# A helical minibinder for a Caballeronia Fis family regulator

The starting design is an 80-residue minibinder that lays its second and third helices against a largely helical, hydrophobic face of a Fis family transcriptional regulator from Caballeronia. All structures and effects on binding described here come from prediction, not from experiment.

Target: MDNFLTNSASLDAFSEKTTMACYRNQIPAAPLMRSLECVHGAARGLSELFTLLRLNETQRLSYADRDDNDAVSPPLPPNTVDSFMALGTAVCELLEADIERLAKWAGERADDADQQTATPSSSRRGRKAQDSSKEFTHA

Starting binder: MDIERLREIVKKLSSRDSDDAQAVAEVTDLYLNVLSSGPSPEELRIGKVLAFAHFDMAELKLDDEDVELVEEVKELVREA

Modelled complex:
């Protein structure tokens, strides 16, 4: 992959075509809103996680510096810190995957919108009327 | 919280062919590790927020049967 700092197109999750389709109200909003709610929860959780880890580092240093007269609580066990970091990693991985899934879905909607406006043959009379298909009327 | 039921769900999700279902099982196990460490109420709350963020996103990709299992996981975790 090229250097991402010099190739701004590689930083975009959504193509220009998809963005323009959104501006033209060609992409339904409900899936976008649902994904944004998930993004909000993930961002809040990750922000609080980083705050917890910063505070724990302070606690670790205070605990290491304690003397016999200090009532200093121990920091989180290393296994617990590892579990918190693994949780954060899992959230980040799925957050990126969700945005990529949404970008693909939105691009398909933009392609569909182009098809509708660019295809004069949408009135192809004479083709068979498809009742489409084989549904569940068989069993 | 009914930990036995939660572990049963984890086993079911771990045995799925879906990577997304297996990831929920792993996140649930990570949450249980946090719980077993005796966290403060605030530490536990943060663990819940992270796990729920993952669960909510996973449900967008799971089939209906597994969504129902994840909803049950969320209820069990919320009650703790």
């Amino acid at each position: 992959m090229d250097n991402f700092l010099t190739n701004s197109a590689s930083l975009d999750a959504f193509s220009e075509k998809t963005t323009m389709a959104c501006y033209r109200n060609q992409i339904p909003a409900a899936p976008l809103m649902r994904s944004l709610e998930c993004v909000h929860g993930a961002a809040r959780g990750l922000s609080e996680l980083f705050t917890l880890l910063r505070l724990n580092e302070t606690q670790r240093l205070s605990y290491a510096d304690r003397d016999d007269n200090d009532a200093v609580s121990p920091p989180l066990p290393p296994n617990t810190v590892d579990s918190f970091m693994a949780l954060g990693t899992a959230v980040c991985e799925l957050l990126e995957a969700d945005i990529e899934r949404l970008a693909k879905w939105a691009g398909e909607r933009a392609d569909d919108a182009d098809q509708q406006t660019a295809t004069p043959s949408s009135s192809r009379r004479g083709r068979k009327a498809q009742d489409s298909s084989k549904e569940f009327t068989h069993a | 919280m009914d930990i036995e039921r939660l572990r049963e769900i984890v086993k079911k999700l771990s045995s799925r062919d879906s990577d997304d279902a297996q990831a929920v099982a792993e996140v649930t196990d990570l949450y249980l590790n946090v719980l077993s460490s005796g966290p403060s109420p605030e530490e536990l709350r943060i663990g819940k927020v992270l796990a729920f963020a993952h669960f909510d996103m996973a449900e967008l990709k799971l089939d209906d049967e597994d969504v129902e299992l994840v909803e049950e996981v969320k209820e069990l975790v919320r009650e703790a």

Binder helix 2 runs along the target from Thr80 to Leu87. Helix 3 sets Leu50, His54 and Met57 against a nonpolar strip that includes the target's Leu49, Val91 and Leu94. Each mutant is built on and compared with the template, the best design so far.

## Arg45 to Gly

The binder's Arg45 forms a salt bridge with target Glu48, while lying near the like-charged target Arg44. Replacing it with glycine is expected to hurt binding badly. Gly45 makes no lasting contact, and packing shifts elsewhere. Losing the bridge probably matters, and glycine may also loosen the helix.

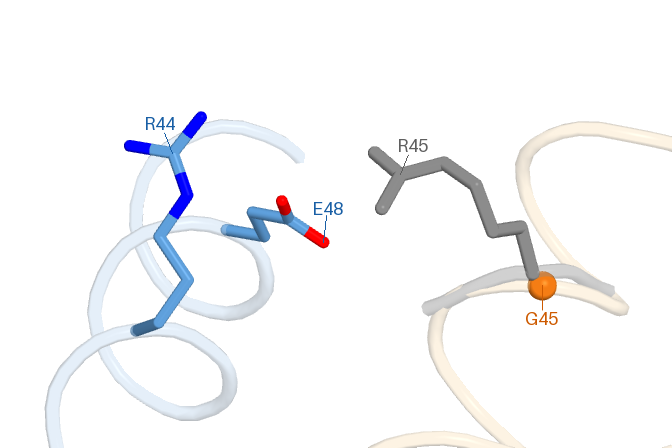
Arg45 to Gly beside target Arg44 and Glu48, with the old side chain in gray, the new in orange and target residues in blue. Only one of the repeated predictions is pictured each time, with dashes for its possible hydrogen bonds; the text goes by what most predictions agree on, which may be fewer bonds.

## Leu30 to Phe and Glu43 to Asp

Leu30 rests on the target's Ser83, Ala86 and Leu87, and Glu43 on its loop residue Leu76. Together, these mutations leave predicted binding about the same, and the template stays. Phe30 keeps Ala86 and Leu87, while Asp43 meets target Leu52 instead. Both sites seem tolerant, though opposing effects could cancel.

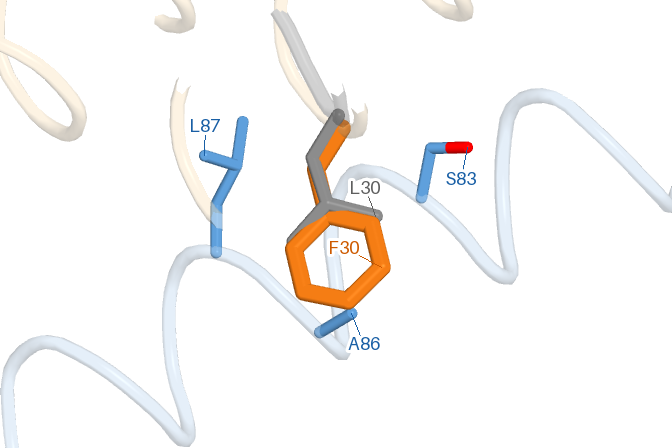
Leu30 to Phe with target Ser83, Ala86 and Leu87.

## Leu50 to Trp

Leu50 nestles among the target's Gly45, Leu46, Leu49, Leu87 and Val91. Tryptophan here is expected to hurt severely. The mutant cannot be placed reliably on the target, plausibly because the indole is too large for this pocket.

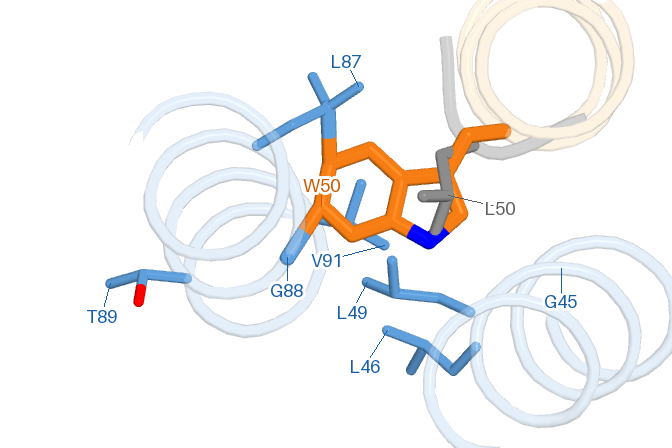
Leu50 to Trp amid target Gly45, Leu46, Leu49, Leu87 and Val91.

## Arg45 to Ile and Met57 to Leu

Arg45 pairs with target Glu48, and Met57 lies against target Cys38, Val91, Leu94 and Leu95. The double mutation is expected to do serious harm. No dependable binding arrangement emerges. Isoleucine cannot form the salt bridge and leucine has less reach than methionine, but their effects cannot be separated.

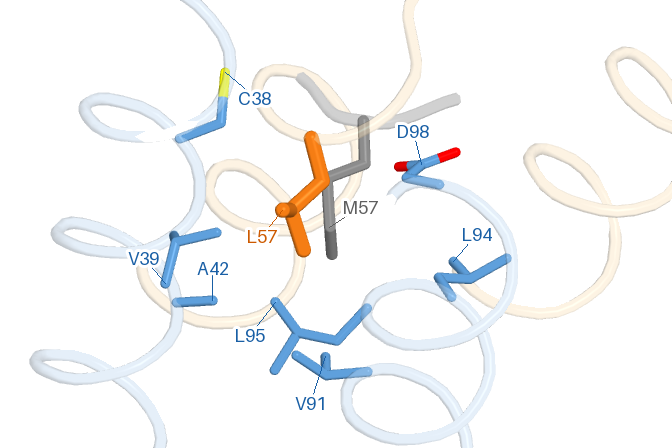
Met57 to Leu near target Cys38, Val91, Leu94 and Leu95.

## Arg45 to Lys

This mutation keeps the positive charge facing target Glu48. It is expected to hurt. Lys45 holds no steady contact, which suggests that the bridge needs arginine's reach and broad guanidinium group as well as its charge.

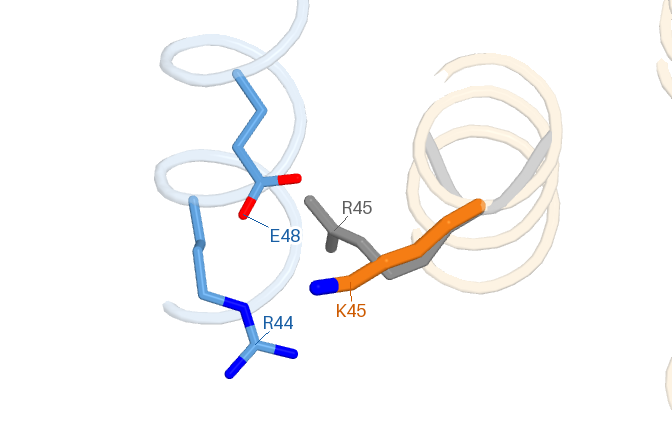
Arg45 to Lys beside target Arg44 and Glu48.

## Glu43 to Tyr and Ala53 to Ile

Glu43 touches target Leu76, and Ala53 sits on target Ala42. Enlarging both is expected to hurt a great deal. The modelled placement becomes uncertain, and crowding at either site could be responsible.

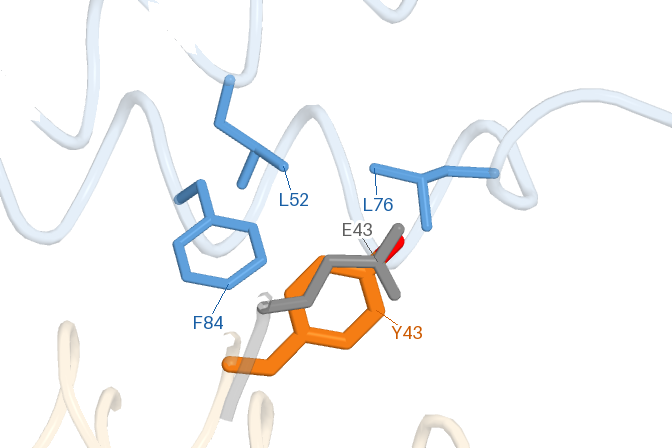
Glu43 to Tyr near target Leu52, Leu76 and Phe84.

## Arg45 to Gln

A neutral amide replaces the arginine that bridges to target Glu48. Binding is expected to suffer. Gln45 finds no stable partner, and binder Lys61 slips off target Leu94. Polarity alone apparently cannot stand in for the salt bridge.

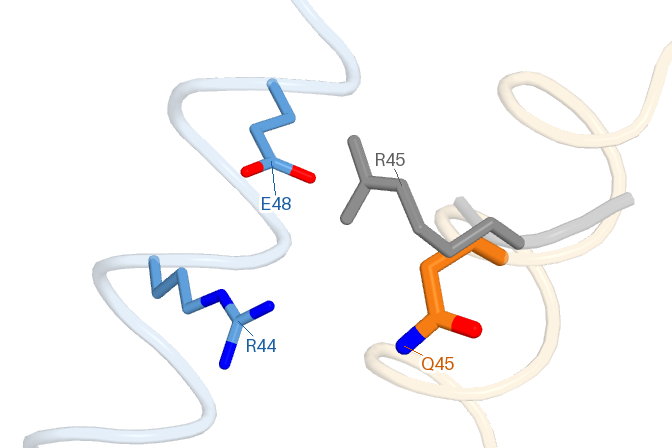
Arg45 to Gln beside target Arg44 and Glu48.

## Ala53 to Ile

Here the alanine over target Ala42 is changed by itself. The mutation is expected to make little difference and is not kept. Ile53 adds target Gly41 and Val91, but binder Leu50 loses target Leu46 and binder Leu60 loses target Arg34, so gains and losses may balance. This points to Tyr43, alone or combined with Ile53, as the trouble in the earlier pair.

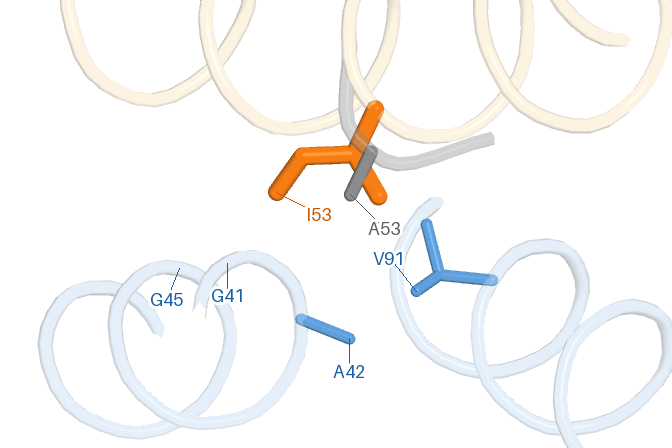
Ala53 to Ile with target Gly41, Ala42, Gly45 and Val91.

## His54 to Trp and Met57 to Ile

His54 lies on the target's Ala90, Val91 and Leu94, beside Met57 on its Cys38, Val91, Leu94 and Leu95. The pair is expected to hurt. Trp54 keeps the histidine's partners and adds a hydrogen bond to the Ala90 backbone, while Ile57 trades Val91 for target Asp98. A branched, nonpolar side chain beside an acid may be a poor fit, but neither mutation is tested alone.

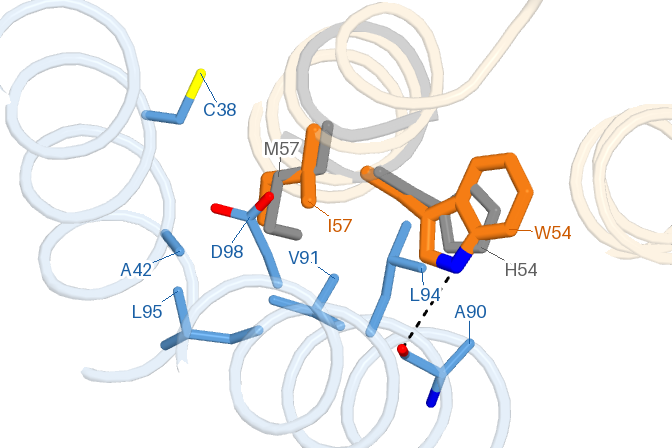
His54 to Trp and Met57 to Ile with target Cys38, Ala90, Val91, Leu94, Leu95 and Asp98.

## Val34 to Phe and Arg45 to Asn

Val34 leans on target Phe84, and Arg45 pairs with target Glu48. Changing both is expected to hurt heavily. The prediction settles on no convincing complex. Asparagine gives up the salt bridge, so any separate cost of the phenyl ring is unknown.

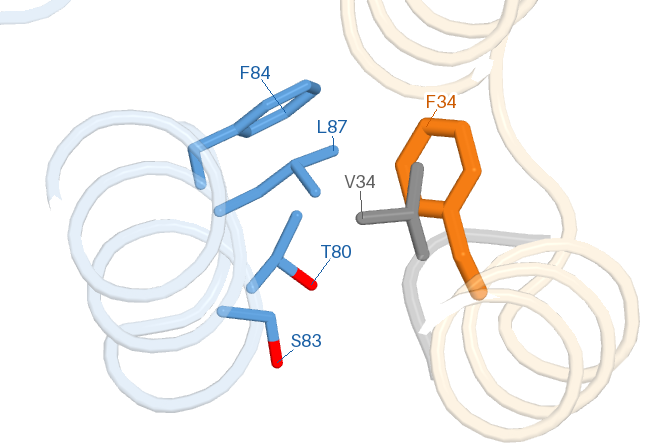
Val34 to Phe near target Thr80, Ser83, Phe84 and Leu87.

## Leu50 to Met

A flexible, unbranched side chain replaces the leucine in the pocket between target Leu49, Leu87 and Val91. This is expected to hurt. Met50 touches the same residues, so the contacts do not explain the loss. Leucine's shape may simply fill the space better.

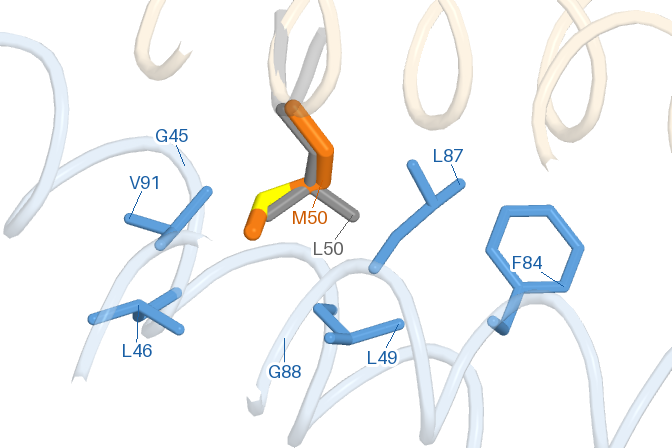
Leu50 to Met amid target Gly45, Leu46, Leu49, Leu87 and Val91.

## Leu50 to Ala and Ala53 to Leu

These mutations shift bulk one helical turn, from the pocket beside target Leu49 to the site over target Ala42. The exchange is expected to be very harmful. No trustworthy docking is found. An underfilled pocket is a likely cause, although Leu53 may contribute.

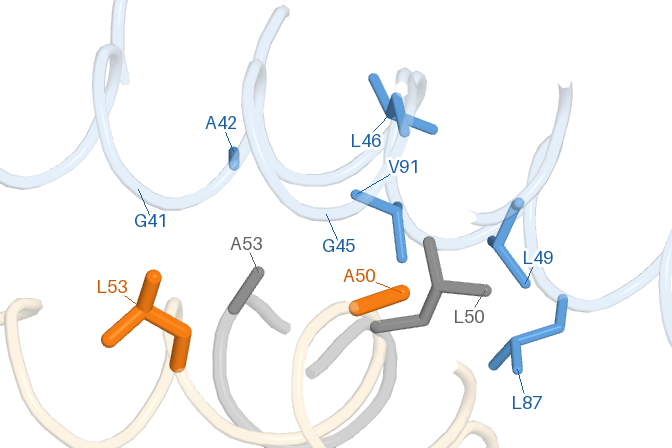
Leu50 to Ala and Ala53 to Leu with target Ala42, Gly45, Leu49, Leu87 and Val91.

## Glu43 to Asp and Leu50 to Lys

Glu43 contacts target Leu76, while Leu50 occupies the hydrophobic pocket. This mutant is expected to hurt binding sharply, and its position on the target is left in doubt. Asp43 is tolerated alongside Phe30, so burying lysine's charge is the likelier problem.

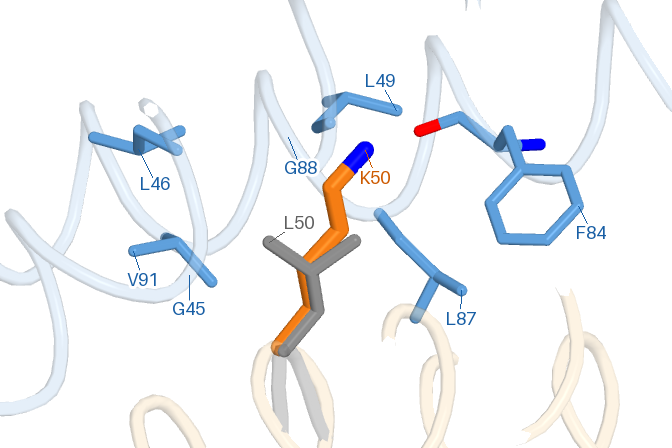
Leu50 to Lys, laid onto the template's pose, amid target Leu46, Leu49, Leu87 and Val91.

## Val34 to Ile

This adds one carbon to the side chain resting on target Phe84. It is expected to help, and the mutant becomes the template. Ile34 keeps Phe84 and reaches target Ser83, while binder Val27 now meets target Leu87. The extra bulk seems to seat helix 2 more snugly.

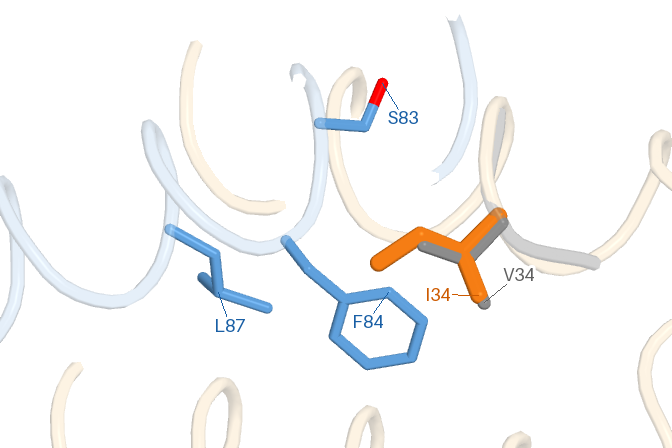
Val34 to Ile with target Ser83, Phe84 and Leu87.

## Leu50 to Arg

With Ile34 in place, arginine replaces the leucine enclosed by target Leu46, Leu49, Leu87 and Val91. The mutation is expected to hurt greatly. No credible complex results, probably because a large charged group suits neither the size nor the chemistry of the pocket.

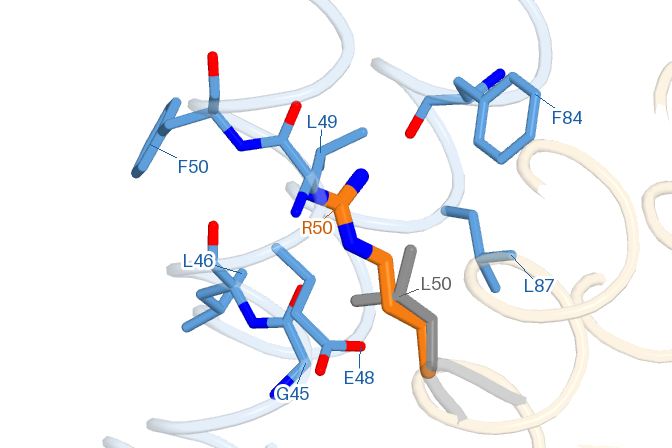
Leu50 to Arg, laid onto the template's pose, near target Leu46, Glu48, Leu49 and Leu87.

## Ala23 to Lys and Lys61 to Trp

Ala23 has no regular partner on the target, and Lys61 lies against target Leu94. Together the mutations are expected to help, and both are kept. Trp61 hydrogen-bonds to target Asp98 and packs against target Arg101 and Leu102, while Lys23 only grazes target Glu93. Binder Asp20 also gains a salt bridge to Arg101. The indole plausibly suits this mixed polar and nonpolar patch, but its share of the gain is not isolated.

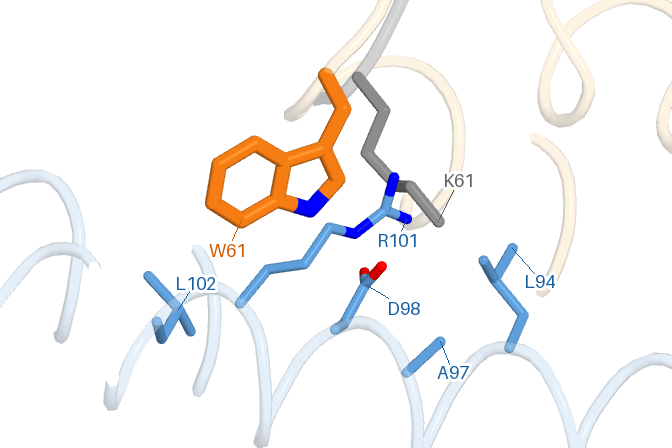
Lys61 to Trp with target Leu94, Asp98, Arg101 and Leu102.

## The resulting design

The best design carries Ala23 to Lys, Val34 to Ile and Lys61 to Trp. Its interface is modelled with confidence, and it is predicted to bind far better than the start.

Final binder: MDIERLREIVKKLSSRDSDDAQKVAEVTDLYLNILSSGPSPEELRIGKVLAFAHFDMAELWLDDEDVELVEEVKELVREA

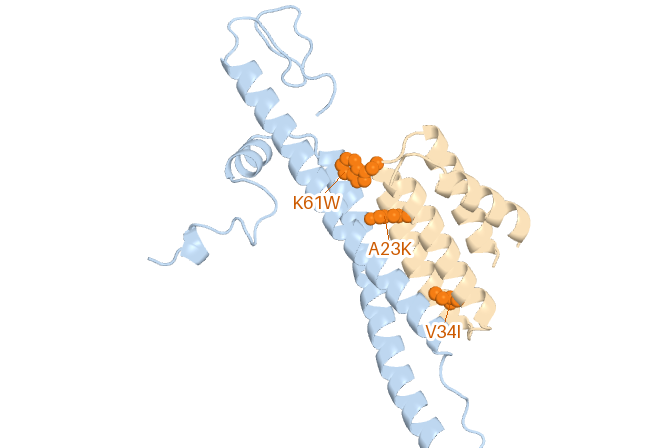
The final complex, with the target in pale blue, the binder in pale orange and the mutated side chains as orange spheres.

## What this target wants

The predictions favor a closely fitted hydrophobic center with polar anchors at its edges. Binder position 50 does best with leucine: methionine falls short, and mutants with tryptophan, alanine or a positive charge there fare much worse. Position 45 calls for arginine to reach target Glu48, with even lysine a poor substitute. His54 and Met57, on target Val91 and Leu94, are best retained, though they are changed only in paired mutations.

The predicted gains lie around this center. Isoleucine at binder position 34 covers target Ser83 and Phe84, and Trp61, introduced with Lys23, extends the interface to target Asp98, Arg101 and Leu102. Binder positions 30, 43 and 53 accept some change without benefit, but tyrosine at 43 is suspect. Above all, the predictions argue against disturbing the leucine pocket or giving up the salt bridge to Glu48.